# Reshaping a minibinder against a ChbG/HpnK family deacetylase

The surface covered by the binder was a largely helical face of a bacterial ChbG/HpnK family deacetylase, where aromatic and aliphatic side chains lay beside a more polar stretch rich in positive charge. A 94-residue minibinder met this face with two helices. Nothing was measured: every structure and every effect on binding came from computation.

Target sequence: MIEPPNLKIIADDLGLHESVNDGIIFLLKENKISGASLMANGEAFDDAVQQILDARLENIGAHLNLVEQRSIVSGGLMYKNHRVFFLKYILGLVKKDHIRQELEAQIKKVIQAGIKPTFINGNQHLHLLPGIMNICIKLAIEYNIPYIRVVNEPFNLSGGKLFRKLQLLFLNFLSTAAKNKIRRAGLQCNDYFVGFVNAGKLGKKDIDKAKKLAEEHSDKIVELGCHPGHRNEDIKMRYRHWGDYNWQKELSLLKQNR

Starting binder: MKEILEILSQLVILVALMRLFLKMDIKFAKKDIEYLKEHRKRNGIDESSEDDERFFNYLKNRYRFYDRLFRIIYRLYLRVRRRYFRRNGFFFFF

Predicted complex (target, then binder):
Amino acid sequence: MIEPPNLKIIADDLGLHESVNDGIIFLLKENKISGASLMANGEAFDDAVQQILDARLENIGAHLNLVEQRSIVSGGLMYKNHRVFFLKYILGLVKKDHIRQELEAQIKKVIQAGIKPTFINGNQHLHLLPGIMNICIKLAIEYNIPYIRVVNEPFNLSGGKLFRKLQLLFLNFLSTAAKNKIRRAGLQCNDYFVGFVNAGKLGKKDIDKAKKLAEEHSDKIVELGCHPGHRNEDIKMRYRHWGDYNWQKELSLLKQNR
Amino acid sequence: MKEILEILSQLVILVALMRLFLKMDIKFAKKDIEYLKEHRKRNGIDESSEDDERFFNYLKNRYRFYDRLFRIIYRLYLRVRRRYFRRNGFFFFF
């Protein structure tokens, strides 16, 4: 199957760990993926930057992160996980000025390392939340970043757990408003997303779904999100709450795609 | 019928969140109106104040839809909850 030109394959979590970096950088060098989003507060940020610059890799985005890592601004641990963040956000306990300062610092760190981000997305898709998206749009404008990811993955009603379908419905709901805000600001976003439903466990079906969407909608942008990397037991245990991600499976899948 | 009650409770929570987030979107649209107008003007994006009002009205109409949906689903949830507890010897009447 020939890859459509309107399909963007984007690897997330560049900078998280050296095992993830090595997998993503290999795919970029081999032209197996379209780009990668770089996590400024990832423990392996410096390693990722060095590899990007050495290979003169392009289409690197800013992967904004508000959880589980250290703050660029304060140096302290941020929110424990995305569930804690979401709860505090709903309760009005998240201070927007602190969020803006942190997200700006993450973008600036990427730029100061010599990388011009071409897009923004967010860890655990938290950037889609009202208020946070508004901050992302203003930062994208200020730093000349032309594109922001939305997470509106089409799904069918057959199969799968009810809770996962409700999560996807909610993400589609958030993405509808986000698209309007992004486009009204003169910025770009994807029209469709693939890779939330089976994040960390992508299969050929997910790639075929993304290709089919791109072929059927040749005037639209389709983004496939992926999480490739080499197997590493430390990050597997540390991030088990993400859903038992299999970085190696996604790496192997993407090596064979093109 | 415990499964139906669980499904309805999840739907109530989901629609309540949708309603809340649209209320937040309306609030942030009000705050950002001047910033976005200046940005669009500076970059030659030709959108009028009427287009901003159209977007604001779009958000309001979405809020009204999900507010109505919430009320319908929540009332249904309460009816099913009362019938479930009545069958199992519990009464929640206030």

The binder's first helix ran from a hydrophobic patch around target Phe86, Pro130, Phe170 and Phe173 toward target Lys138 and Ile141. Its second helix lay along the target from Phe173 to Arg184. Each mutant was built from and compared with the baseline, the best design up to that point, and its replacements were kept only if it improved on that design.

## Mutant 1

Phe21→Trp, Glu47→Asp and Asp51→Glu were together predicted to be deleterious. In the first helix, Trp21 retained most of the phenylalanine's hydrophobic partners, losing target Tyr89 but reaching Ile90 and Phe173. In the second, Glu51 added a salt bridge to target Arg184, while loop position 47 had no lasting contact in either form. These contacts did not explain the decline.

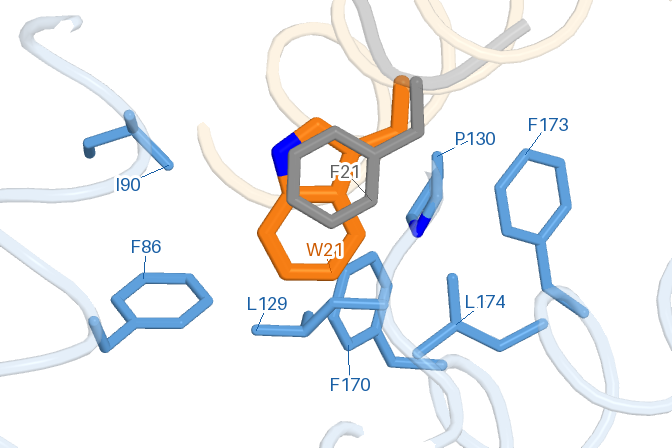
Binder Phe21→Trp, with the old side chain in gray, the new one in orange and target residues, including Phe86, Pro130 and Phe173, in blue. In every panel, a dashed line is a polar contact in that particular model; the text counts only contacts that most of the models share.

## Mutant 2

The prediction for Phe21→Tyr, Tyr58→Leu and Arg62→Tyr was deleterious. Tyr21 gave up target Phe86, Tyr89, Leu129 and Phe170 and lay toward Phe173 and Ala177, perhaps because a hydroxyl is costly to bury among nonpolar groups. In the second helix, position 58 lost its light contact with target Thr176 and Asn180, and position 62 lost Phe173. Any of the three replacements could have contributed.

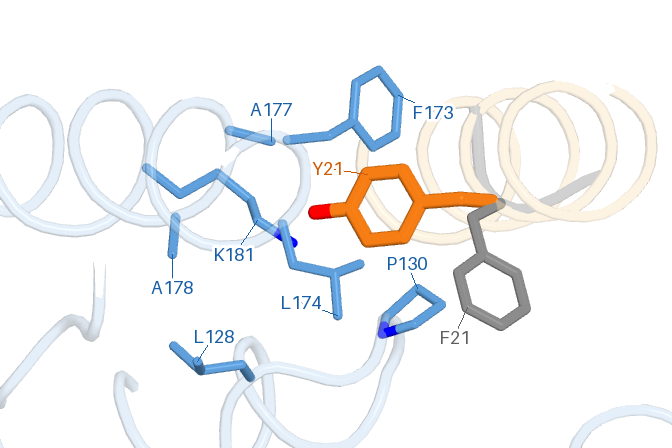
Binder Phe21→Tyr near target Pro130, Phe173, Leu174 and Ala177.

## Mutant 3

Combining Phe28→Asp, Tyr35→Phe and Ile45→Gly was predicted to be neutral. Phe28, in the first helix, had rested against target Lys96, Pro130, Gly131 and Asn134, whereas aspartate formed only a salt bridge to Lys96. Phe35 kept target Lys138 and added Ile141, and the loop glycine gave up a marginal contact. Binder Asp32 also lost its salt bridge to target Lys138, so gains and losses may have cancelled.

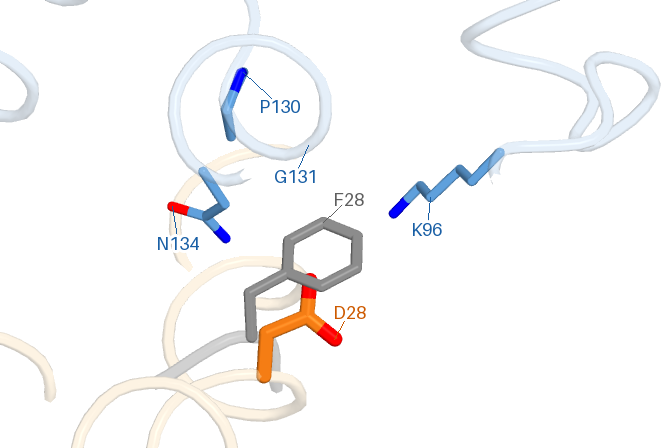
Binder Phe28→Asp beside target Lys96, Pro130, Gly131 and Asn134.

## Mutant 4

Tyr66→Met had a neutral predicted effect. The tyrosine, in the second helix, had leaned on target Phe173, which methionine only grazed. This particular aromatic contact therefore appeared dispensable.

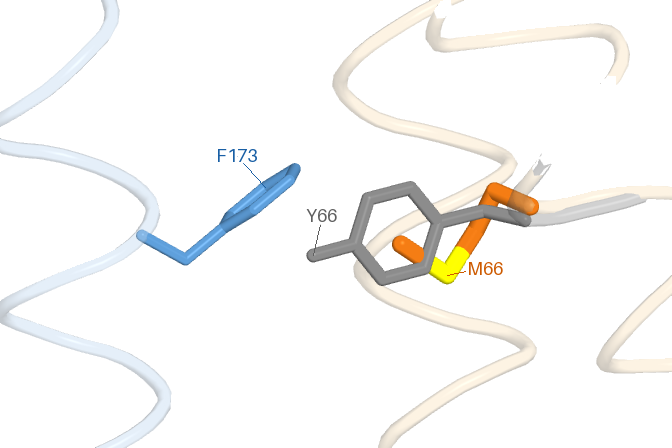
Binder Tyr66→Met next to target Phe173.

## Mutant 5

Leu11→Gln, Tyr35→Ala and Tyr58→Gln were predicted to be strongly deleterious. Alanine removed the first-helix ring that had lain against target Lys138. The glutamines lost weaker contacts, position 11 with target Leu166 and position 58 with Thr176 and Asn180. An aromatic ring can cover the hydrocarbon stem of a lysine, so its loss at position 35 was a plausible cause, although it was not tested alone.

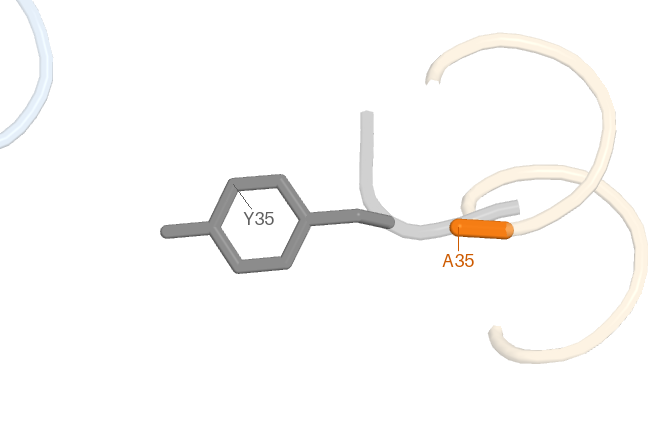
Binder Tyr35→Ala, with the old binder laid onto the new pose and no target residue close enough to be drawn.

## Mutant 6

For Met18→Ile, Phe28→Thr and Tyr35→Gly, all in the first helix, the computed effect was strongly deleterious. Ile18 held target Phe170 and Phe173 but lost Leu169, Thr28 merely brushed target Asn134, and Gly35 no longer reached target Lys138. Binder Arg62 and Tyr66 also parted from target Phe173. Glycine and β-branched residues tend to suit helices poorly, which may have compounded the lost packing.

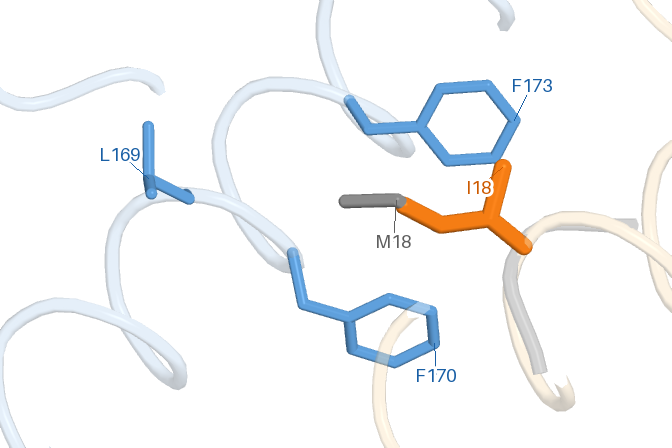
Binder Met18→Ile among target Leu169, Phe170 and Phe173.

## Mutant 7

Tyr58→Trp was predicted to be beneficial, and this mutant became the baseline. From the second helix, tyrosine had only skimmed target Thr176 and Asn180, while tryptophan settled against both and against Ala177. The larger indole probably filled space over these short side chains. As the only replacement, it could be credited with the gain.

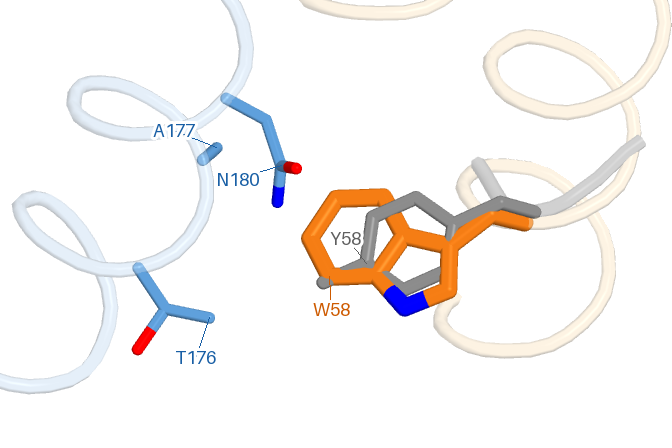
Binder Tyr58→Trp against target Thr176, Ala177 and Asn180.

## Mutant 8

With Trp58 in place, Leu14→Phe, Phe28→Tyr and Arg62→Lys were predicted to be neutral. Phe14, in the first helix, added target Leu166 to Leu169 and Phe170, and Tyr28 kept the phenylalanine's partners. Lys62 lost the arginine's contacts with target Phe173 and Thr176. Extra packing along the first helix may have offset losses along the second.

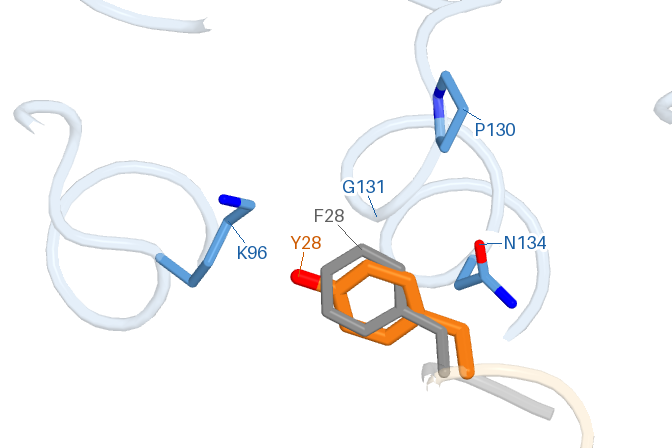
Binder Phe28→Tyr near target Lys96, Pro130, Gly131 and Asn134.

## Mutant 9

On its own, Tyr35→Phe gave a neutral prediction. Either ring lay against target Lys138, suggesting that the hydroxyl contributed little. Set beside the alanine and glycine mutants, this pointed to the ring as the useful part.

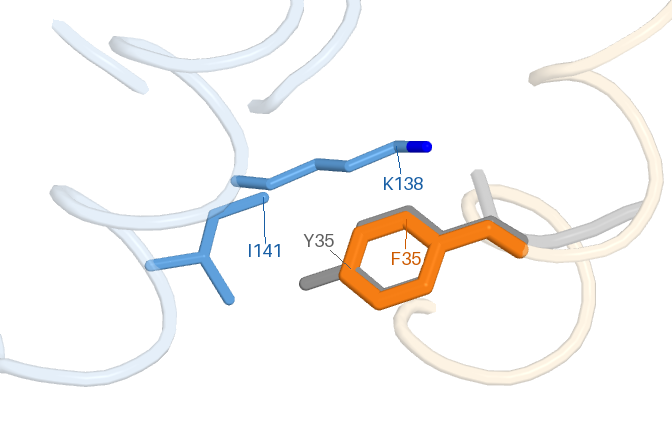
Binder Tyr35→Phe beside target Lys138 and Ile141.

## Mutant 10

Leu36→Tyr was predicted to be neutral. This first-helix leucine had been at the limit of contact with target Ile141, Arg184 and Ala185. Tyrosine rested more fully on target Ile137 and Ala185, but the closer fit brought no evident advantage.

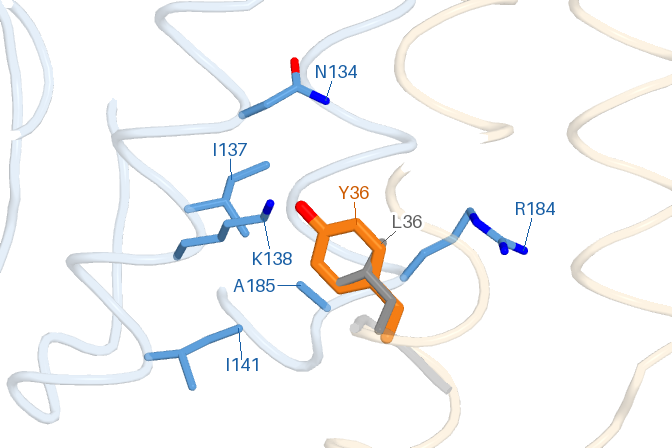
Binder Leu36→Tyr with target residues including Ile137, Ile141, Arg184 and Ala185.

## Mutant 11

The single replacement Leu22→Phe was predicted to be deleterious. Both side chains reached target Phe173 from the first helix. In the mutant, however, binder Phe21 also met that ring, and binder Arg62 lost target Phe173 and Thr176. The added bulk may have crowded a site that several binder residues already shared.

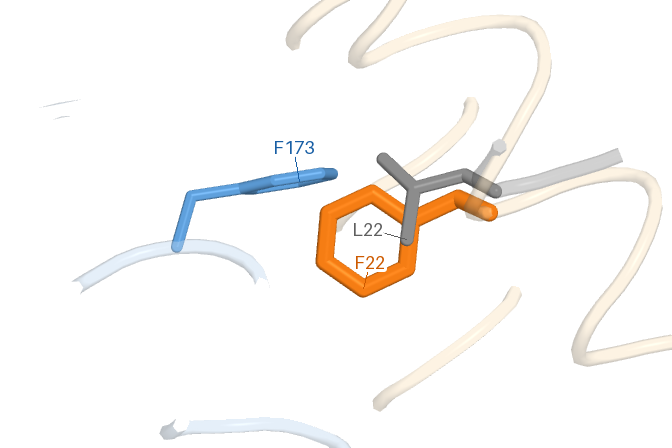
Binder Leu22→Phe next to target Phe173.

## Mutant 12

Together, Phe21→Trp, Arg40→His and Arg62→Lys had a strongly deleterious predicted effect. Trp21 kept all the phenylalanine's partners and added target Phe173, although binder Leu17 lost target Ile90. His40, in the first helix, exchanged a like-charge approach to target Arg184 for a hydrogen bond to its backbone. Lys62 lost target Phe173 and Thr176, as it had in neutral mutant 8.

The contacts did not account for so large a decline. Trp21 had now appeared in two deleterious mutants, which suggested a poor fit without isolating one.

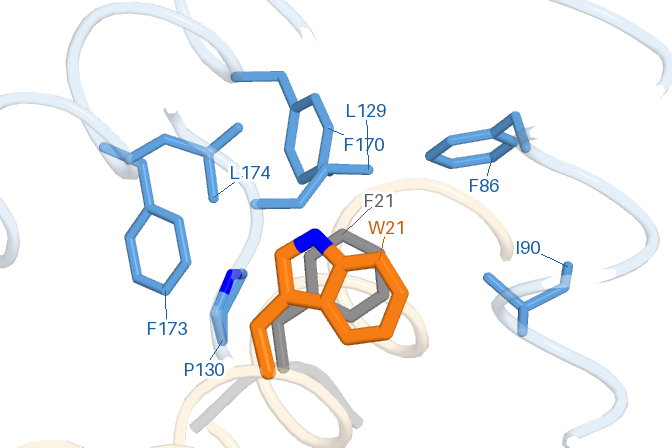
Binder Phe21→Trp among target residues including Phe86, Ile90, Phe170 and Phe173.

## Mutant 13

A neutral effect was predicted for Ile45→Lys. The loop isoleucine had made only glancing contact with target Gly186, and lysine found no stable partner, so there was probably little to lose.

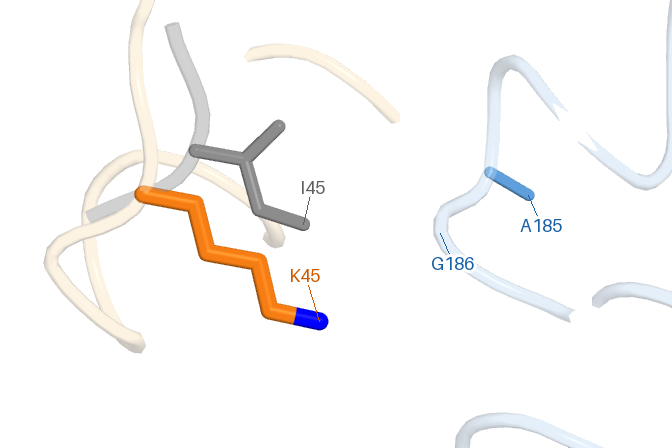
Binder Ile45→Lys near target Ala185 and Gly186.

## Mutant 14

Gln10→Glu was computed to be neutral. Early in the first helix, glutamine had lain against target Leu166, whereas glutamate only brushed Leu162 and Leu166. Leucines offer a carboxylate no partner, but this peripheral position apparently tolerated the charge.

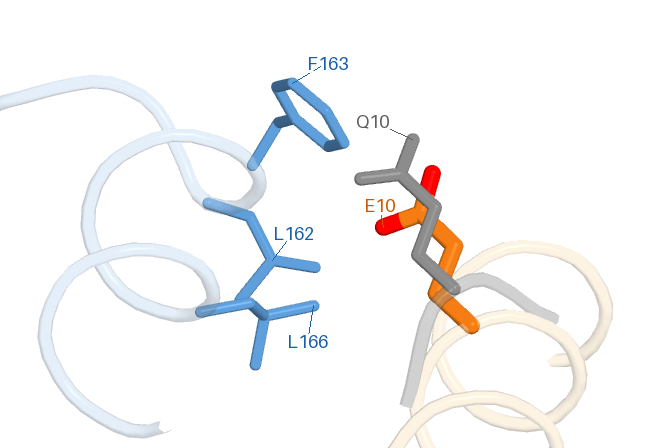
Binder Gln10→Glu beside target Leu162, Phe163 and Leu166.

## Mutant 15

The adjacent replacements Leu20→Trp, Phe21→Ser and Leu22→Ala were predicted to be beneficial, and all three joined Trp58 in the baseline. Leu20 had scarcely reached target Ile90, but tryptophan spread over Tyr89, Ile90 and Pro130. Ser21 surrendered the phenylalanine's broad hydrophobic contacts and met only target Phe173, a ring with which Ala22 kept just slight contact. Binder Arg62 gained a hydrogen bond to the backbone of that target residue.

In effect, the large ring moved one position along the first helix, and its smaller neighbours may have let it seat well. No single replacement could be given the credit.

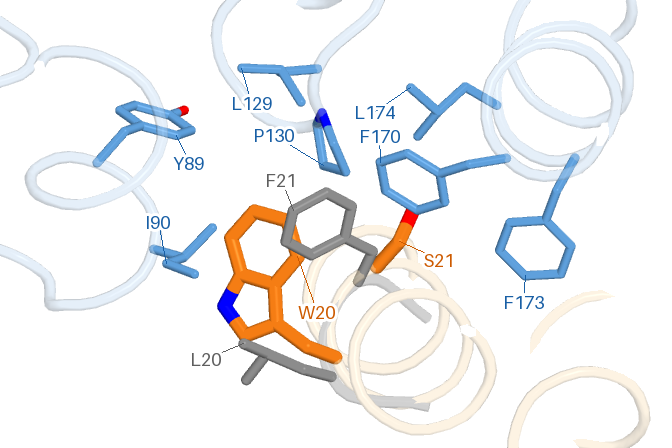
Binder Phe21→Ser and Leu20→Trp with target residues including Tyr89, Ile90, Pro130 and Phe173.

## Mutant 16

Leu11→Ile, Trp20→Phe and Asp32→Glu were predicted to be neutral. Phe20 kept target Tyr89 and Ile90 but lost Pro130, which binder Ser21 now reached. Glu32 preserved the hydrogen bond to target Asn134 but not the salt bridge to Lys138, and Ile11 lost a faint contact with target Leu166. Small adjustments along the first helix seemed to compensate for the smaller ring.

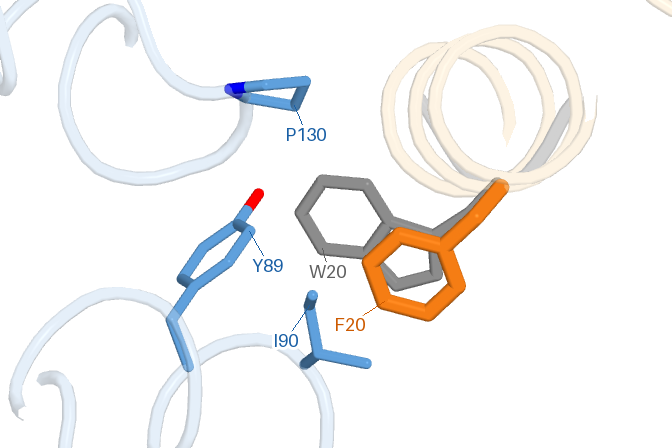
Binder Trp20→Phe beside target Tyr89, Ile90 and Pro130.

## Mutant 17

For Ser21→Phe, Met24→Gln and Tyr35→Phe, the prediction was neutral. Phe21 regained much of the hydrophobic patch, including target Phe86, Leu129 and Phe170, while binder Trp20 lost target Tyr89 and Pro130. Gln24 held target Pro130 more loosely than methionine had, and Phe35 added target Ile141. The rings at positions 20 and 21 appeared to compete for the same surface, which could explain why having both gave no gain.

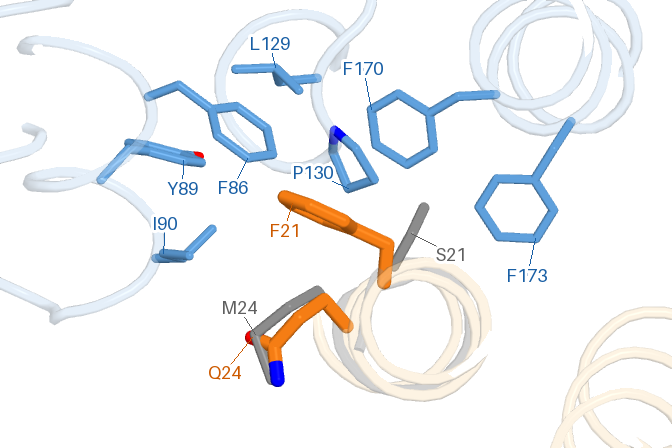
Binder Ser21→Phe and Met24→Gln with target residues including Phe86, Tyr89, Pro130 and Phe170.

## The final design

Mutant 15 was the best design overall. It carried Leu20→Trp, Phe21→Ser, Leu22→Ala and Tyr58→Trp, a set predicted to be strongly beneficial relative to the start, and its interface was modelled with confidence.

Final binder: MKEILEILSQLVILVALMRWSAKMDIKFAKKDIEYLKEHRKRNGIDESSEDDERFFNWLKNRYRFYDRLFRIIYRLYLRVRRRYFRRNGFFFFF

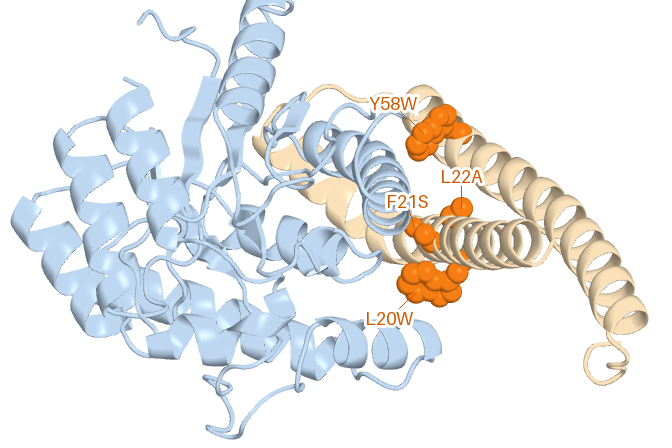
The whole final complex, with the target in pale blue, the binder in pale orange and the side chains that differ from the start as orange spheres.

## What this target wants from a binder

The predictions favored aromatic side chains at three binder sites. The clearest was tryptophan at position 58, over target Thr176 and Ala177. Another was a ring at position 20 against target Tyr89 and Ile90, accompanied by small residues at 21 and 22. The third was tyrosine or phenylalanine at position 35, along target Lys138.

Around these, the nonpolar binder residues Leu14, Leu17 and Met18 covered the hydrophobic patch, and Arg62 engaged target Phe173. Acidic binder residues paired with the target's positive charges: Asp25 with Lys181, Asp32 with Lys138, and Glu47 and Asp52 with Arg184. None of these contacts was tested in isolation. Binder positions 10, 36, 45 and 66 each tolerated a single replacement.

The predictions disfavored phenylalanine at binder position 22. With less certainty, because the replacements came in groups, they also argued against tryptophan or tyrosine at 21, alanine or glycine at 35, and leucine or glutamine at 58.